# Side-chain swaps in a minibinder against a Mesorhizobium immunoglobulin-like domain

A phenylalanine on one of the target's strands sits where side chains from two binder helices meet. The target is a bacterial spore germination immunoglobulin-like domain-containing protein from Mesorhizobium, and the binder is a helical miniprotein of 78 residues.

Target sequence: MEVTVRGTLPVGDTTENVTYFILDTAKRAIVGQVILPKAVPRSLAVSLTVKVPSTAGSLAIGTFDDGGNFQVASFLRVEIPAVDPSADRSDGAVGPSGR

Starting binder: SEKRERINAEQQKEGNVMLAANDYFDENLGKEKAERAKREAFRKFKPVQKAAAEGKEEEVKKAAKDLEELVDEIIEDN

Backbone model:
Amino acid sequence: MEVTVRGTLPVGDTTENVTYFILDTAKRAIVGQVILPKAVPRSLAVSLTVKVPSTAGSLAIGTFDDGGNFQVASFLRVEIPAVDPSADRSDGAVGPSGR
Amino acid sequence: SEKRERINAEQQKEGNVMLAANDYFDENLGKEKAERAKREAFRKFKPVQKAAAEGKEEEVKKAAKDLEELVDEIIEDN
Repeated sequence: MEVTVRGTLPVGDTTENVTYFILDTAKRAIVGQVILPKAVPRSLAVSLTVKVPSTAGSLAIGTFDDGGNFQVASFLRVEIPAVDPSADRSDGAVGPSGR
Repeated sequence: SEKRERINAEQQKEGNVMLAANDYFDENLGKEKAERAKREAFRKFKPVQKAAAEGKEEEVKKAAKDLEELVDEIIEDN
């Protein structure tokens, strides 16, 4: 199943990347991830597809704090499309993963 | 790339190792010991994340080994 990670990255002056984990909140397990710039010099909207298990129900996206607690990244959300997953864009000429 | 995919898979696996260990700690240790163990495991997970974000596969593997060894040690001691 493909889900969409959508939102607006924080504005800041850094070159660091950070991993945002997609958590299945019922299982308390990481089911996906995206690596994004920690911040960008100007407001930037992002929209990315991520493959997750088809059993995904309650998903959150975020990071782990210094105590190891999951913190929801409020500037991002995970959207499950209503359309047929078999039409996912991994089959087309749409941008490949790994960029 | 295949390197990026291997790094991503290792990071996800190690995050799930940490989360499973944290469940064990909560179920099997007293409150203070469980909180301490979770902080220790996360301190070993942070280098996995940093190395992964920097694309440094060998550092990811080394940090992953350190996390797994810590988790095993805590479980054996308790």

That phenylalanine is target Phe64, touched at the outset by binder Met18 and Leu19 from helix 1 and Phe42 and Phe45 from helix 2. Helix 1 also lays polar side chains along the target strand from Arg28 to Gln33.

Nothing here is measured: the structures are computed, and each change in binding is a model's estimate of that variant's interface. Every mutant is made from the incumbent, the best design so far, and compared with it.

## Asn16Ser

Asn16Ser is predicted to be tolerated, and the starting design remains the incumbent. In helix 1, Asn16 rests against target Ile30 and hydrogen bonds to its backbone. Serine keeps that bond while leaning on target Ala29 instead, which may be why the shorter side chain suffices.

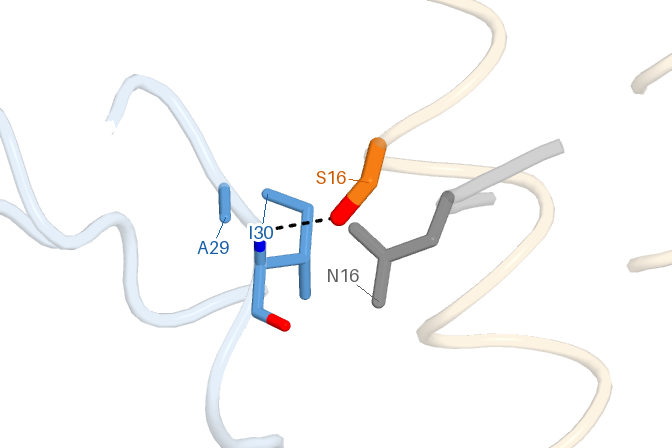
Asn16Ser beside target Ala29 and Ile30, with the old side chain in gray, the new one in orange and target residues in blue. Each close-up shows one of several predicted models, with close polar atoms joined by dashes; the text follows the consensus of the predictions, so the two can differ.

## Asn8Leu + Phe45Val

The Asn8Leu + Phe45Val mutant is expected to be a weaker binder and is dropped. Leu8 in helix 1 retains the backbone hydrogen bond to target Gln33 and adds contact with Ile35. In helix 2, however, valine loses the phenylalanine's hold on target Phe21 and Phe64, and binder Gln11 lets go of target Phe21 and Gln33. The missing ring is the likelier cause, though the pair alone cannot establish that.

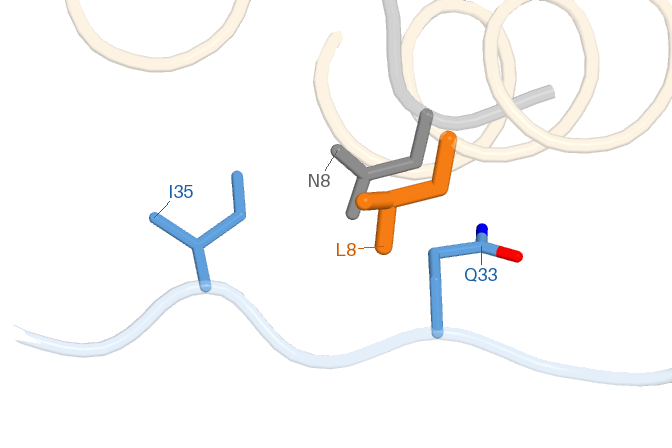
Asn8Leu with target Gln33 and Ile35.

## Phe42Tyr

Phe42Tyr scores above the incumbent and replaces it. Either ring, projecting from helix 2, lies against target Phe64, Asp65, Asp66 and Gly68. A hydroxyl could suit this polar, acidic turn, but no new hydrogen bond appears, so the contacts leave the gain unexplained.

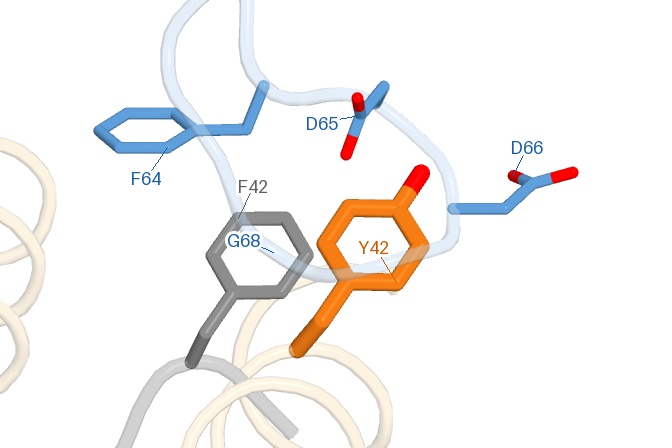
Phe42Tyr with target Phe64, Asp65, Asp66 and Gly68.

## Asn22Tyr

With Asn22Tyr, the design scores level with the incumbent, which stays. Both residues at this helix 1 position hydrogen bond to the backbone of target Gly68. The ring finds no steady packing of its own, so its extra bulk seems to offer little.

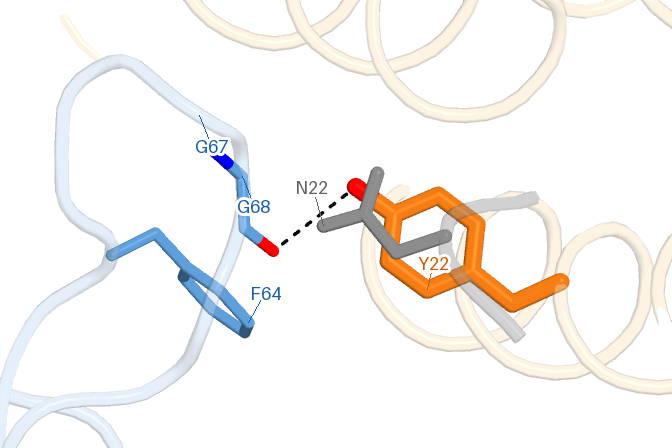
Asn22Tyr near target Phe64, Gly67 and Gly68.

## Gln49Ile

Gln49Ile is predicted to be neutral and is not kept. In the incumbent, this helix 2 glutamine only grazes target Thr19, Phe21 and Thr63, and isoleucine is similarly loose against the first two. A hydrophobic replacement probably gains little when so little of it is buried.

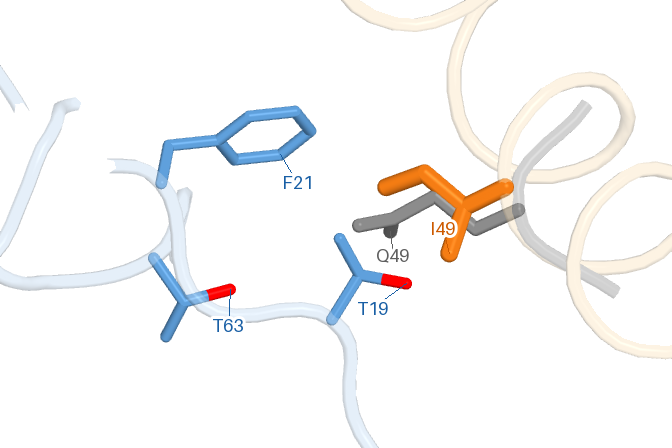
Gln49Ile near target Thr19, Phe21 and Thr63.

## Phe45Val

On its own, Phe45Val is predicted to be severely damaging, and it is discarded. Phe45 spans target Phe21 and Phe64, whereas the short, branched valine reaches neither. Binder Gln11 also loses its packing against target Thr19 and Phe21, suggesting that the ring helps seat the neighbouring helix. This supports blaming valine in the earlier pair.

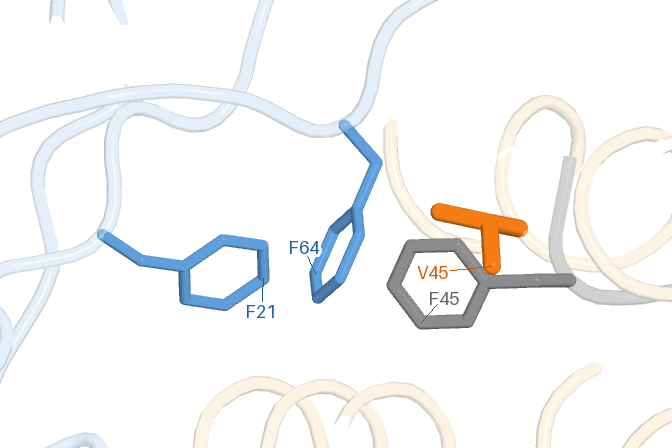
Phe45Val with target Phe21 and Phe64.

## Gln12Asn + Glu68Leu

Together, Gln12Asn + Glu68Leu score below the incumbent and are set aside. Gln12 in helix 1 hydrogen bonds to the backbone of target Ile30 and touches Val31. Asparagine, one methylene shorter, loses both interactions, although it meets target Gly32 and still bonds to Gln33. Binder position 68, in helix 3, has no lasting target contact either way, so suspicion falls on position 12 without proof.

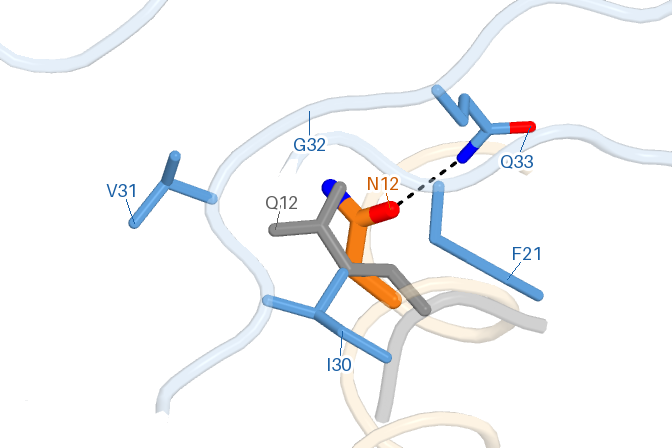
Gln12Asn with target Phe21 and the strand from Ile30 to Gln33.

## Leu19Phe

Leu19Phe is expected to give a weaker binder, so leucine stays. From helix 1, Leu19 nestles among target Ala29, Ile30, Phe64 and Phe70. Phenylalanine keeps the aromatic partners but trades Ala29 and Ile30 for target Leu23 and Arg28, while binder Asn8 and Gln12 lose interactions with target Gln33. The larger, flatter group may fit poorly enough to disturb the helix.

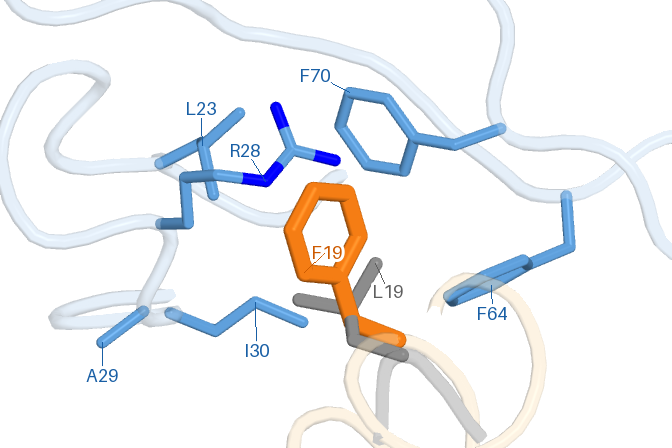
Leu19Phe among target Leu23, Arg28, Ala29, Ile30, Phe64 and Phe70.

## Met18Val + Phe45Leu

The double swap Met18Val + Phe45Leu is predicted to be tolerated, though it does not displace the incumbent. Both new side chains still reach target Phe64, but Leu45 gives up target Phe21. Leucine extends farther than valine, so it plausibly preserves hydrophobic contact that Val45 cannot. The separate effects of these swaps are not resolved here.

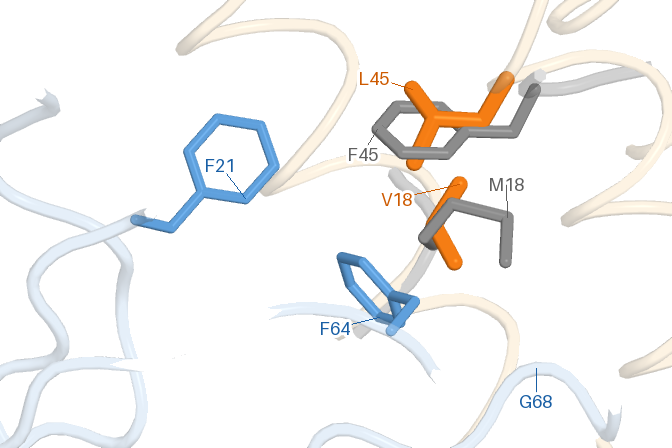
Met18Val and Phe45Leu with target Phe21, Phe64 and Gly68.

## Gln11Leu

Gln11Leu is predicted to be advantageous and joins Tyr42 in the incumbent. The helix 1 glutamine hydrogen bonds to target Thr19 and Gln33 while lying against Thr19 and Phe21. Leucine forfeits the bonds, keeps the packing and extends it to target Ile35. This patch offers an aromatic ring and several methyl groups, so covering it with a nonpolar side chain is apparently worth more than the polar bonds.

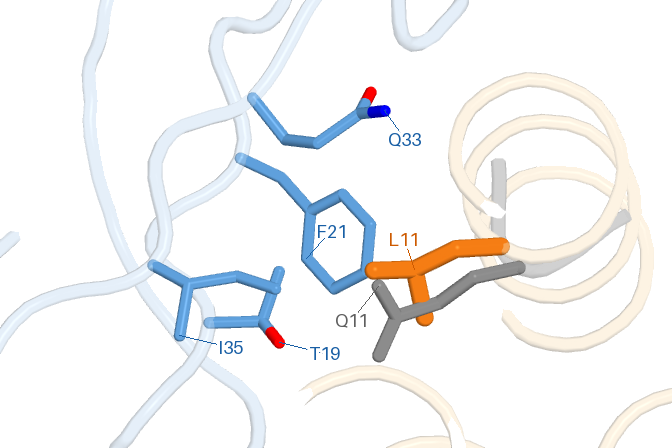
Gln11Leu with target Thr19, Phe21, Gln33 and Ile35.

## Gln12Asn

As a single swap, Gln12Asn scores below the new incumbent and is rejected. Again the bond to the target's Ile30 backbone and the contact with Val31 disappear. Touching target Gly32 and bonding to Gln33 do not compensate. With no helix 3 change to confuse matters, the inference is that glutamine's reach to the strand backbone matters.

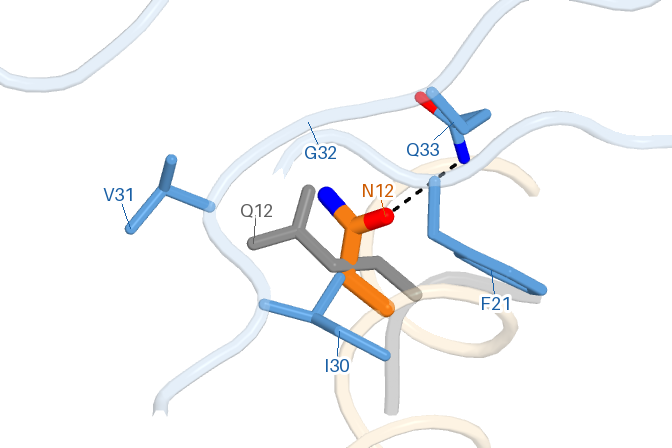
Gln12Asn beside target Phe21, Ile30, Val31, Gly32 and Gln33.

## Leu19Arg + Ala52Leu

A much weaker binder is expected from Leu19Arg + Ala52Leu, and neither swap is kept. Arginine abandons the leucine's contacts with target Ala29, Ile30, Phe64 and Phe70 for Leu23 and Arg28. It bonds to the backbone of target Arg28 but brings like charges close together. In helix 2, Ala52 only brushes target Ile35, and Leu52 has no stable partner. Lost packing and repulsion at position 19 are the probable causes, though Leu52 may contribute.

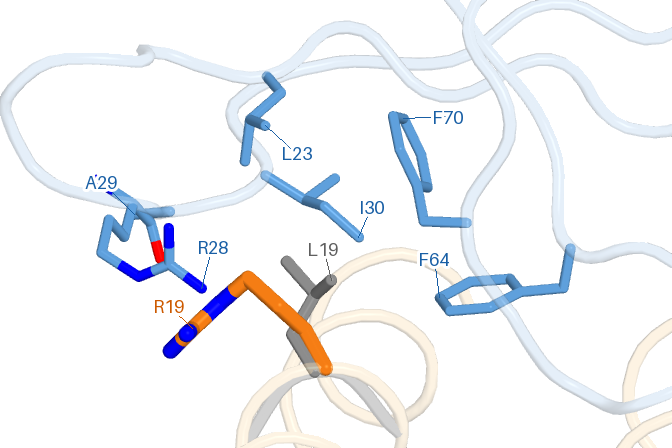
Leu19Arg among target Leu23, Arg28, Ala29, Ile30, Phe64 and Phe70.

## Asp23Leu + Gln49Tyr

Asp23Leu + Gln49Tyr scores far below the incumbent and goes no further. Asp23 in helix 1 forms a salt bridge with target Arg28, whereas leucine can only lie against it. Tyr49 touches target Thr19 just as the glutamine does. The lost charge pair is the clearest difference, but a cost from the bulky tyrosine cannot be excluded.

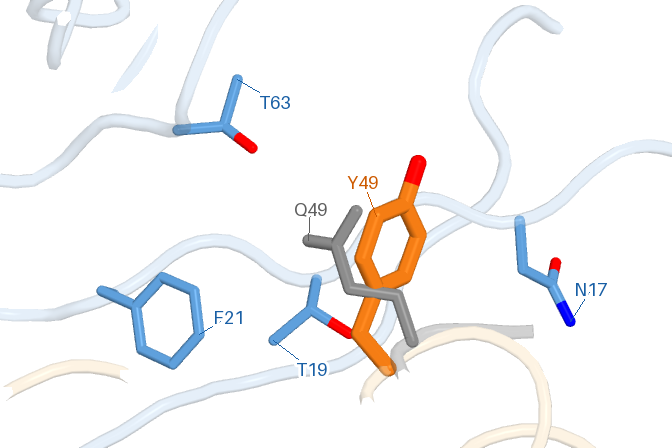
Gln49Tyr near target Asn17, Thr19, Phe21 and Thr63.

## Asn22Ala + Glu73Lys

The mutant carrying Asn22Ala + Glu73Lys is expected to be a stronger binder and becomes the incumbent. Alanine gives up the hydrogen bond to the target's Gly68 backbone. Meanwhile, binder Met18 gains contact with that glycine, and Leu19 and Asp23 settle against target Arg28, with Leu19 leaving target Phe70.

A small, helix-favoring alanine may let its neighbours fit better. Position 73 in helix 3 makes no steady target contact, but its charge reversal could act indirectly, so neither swap can take sole credit.

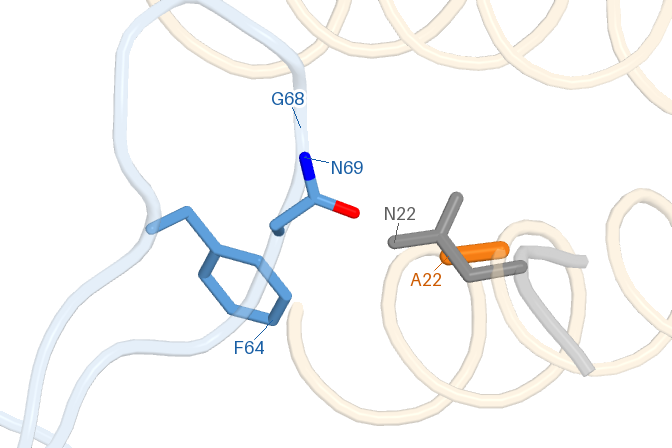
Asn22Ala near target Phe64, Gly68 and Asn69.

## Tyr42His

Tyr42His scores about even with the incumbent, so tyrosine stays. Histidine still lies against target Asp66 and Gly68. It loses packing with target Phe64 and Asp65 but hydrogen bonds to the Asp65 backbone, and the polar gain may offset the reduced surface.

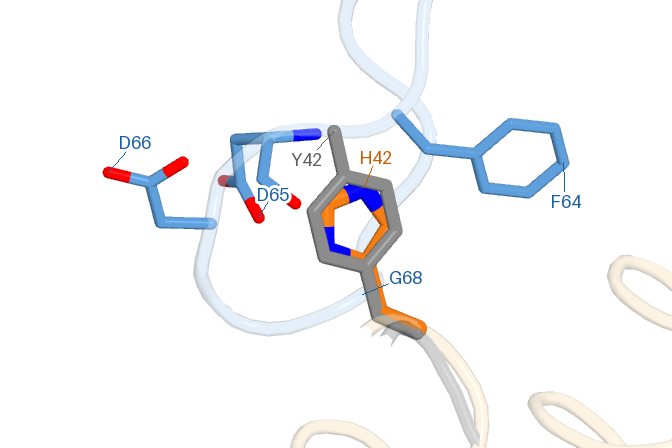
Tyr42His with target Phe64, Asp65, Asp66 and Gly68.

## Met18Val

Met18Val alone is predicted to be highly damaging and is dropped. Methionine stretches to target Phe64 and Gly68, while valine now holds neither, and binder Lys38 loses its bond to target Asn69.

The same valine is tolerated alongside Leu45 in an earlier background, where it still reaches target Phe64. Its effect therefore seems to depend on whether the surrounding residues let a short side chain make that contact.

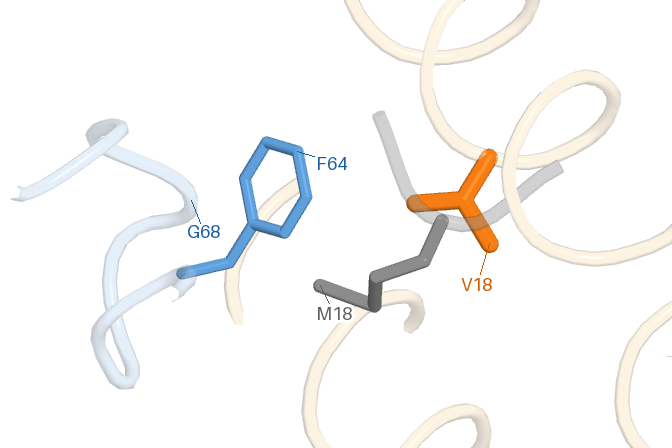
Met18Val with target Phe64 and Gly68.

## Glu35Asp

Little change is predicted for Glu35Asp, and the incumbent stands. This helix 2 glutamate merely skims target Asn69, and aspartate skims Gly67 instead. With the charge preserved at the rim of the interface, there is presumably little to gain or lose.

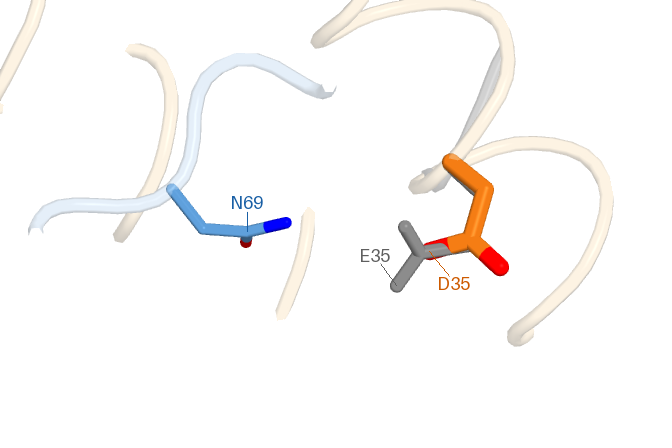
Glu35Asp near target Asn69.

## Lys38Gln

Lys38Gln scores below the incumbent and is not adopted. From helix 2, lysine hydrogen bonds to target Asn69, but the shorter, neutral glutamine makes only glancing contact with Gly67, Gly68 and Asn69. Binder Met18 also parts from target Gly68, and Leu19 shifts from target Arg28 to Ala29. Lysine's reach probably helps secure this edge.

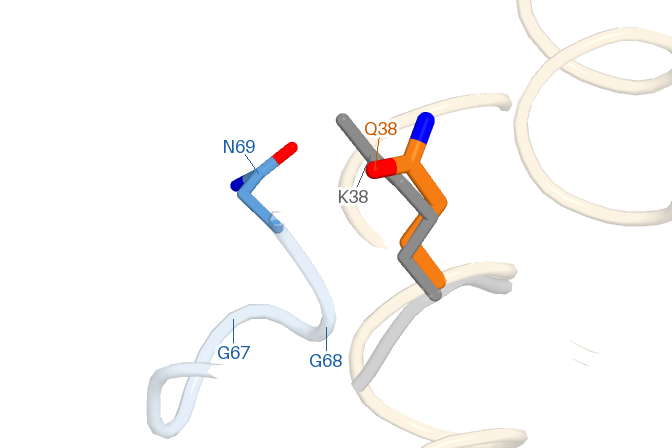
Lys38Gln near target Gly67, Gly68 and Asn69.

## The final design and what the target wants

The best design overall carries Gln11Leu + Asn22Ala + Phe42Tyr + Glu73Lys. It is expected to be a much stronger binder than the start, and its interface is modelled with confidence.

Final binder: SEKRERINAELQKEGNVMLAAADYFDENLGKEKAERAKREAYRKFKPVQKAAAEGKEEEVKKAAKDLEELVDKIIEDN

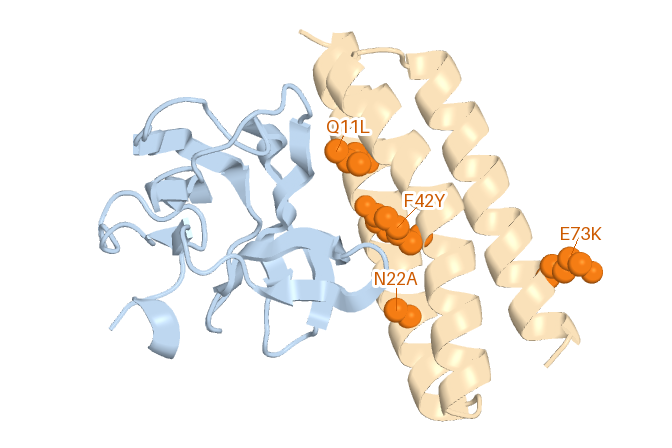
The final complex, with the target in pale blue, the binder in pale orange and the side chains that differ from the start as orange spheres.

The predictions favor a hydrophobic centre fitted around target Phe21 and Phe64. Binder positions 18 and 45 need enough reach to touch it, which methionine and phenylalanine supply. Position 19 prefers leucine to a larger ring, and position 11 prefers leucine to glutamine. At position 42, against the target's acidic turn, a ring with a polar group does best, with tyrosine and histidine about equal.

Around that centre, the predictions favor keeping binder Gln12 bonded to the target's Ile30 backbone, with asparagine or serine doing likewise at position 16. They also favor binder Lys38 reaching target Asn69 and, on the evidence of a double swap, binder Asp23 paired with target Arg28. Binder Ala22 and Lys73 are supported only as a pair, while position 35 accepts aspartate and position 49 isoleucine.

The changes to avoid, according to the models, are valine at binder position 45, valine at 18 where it cannot reach the target, shorter side chains at 12 or 38 and, probably, a positive charge at 19 or loss of the acid at 23.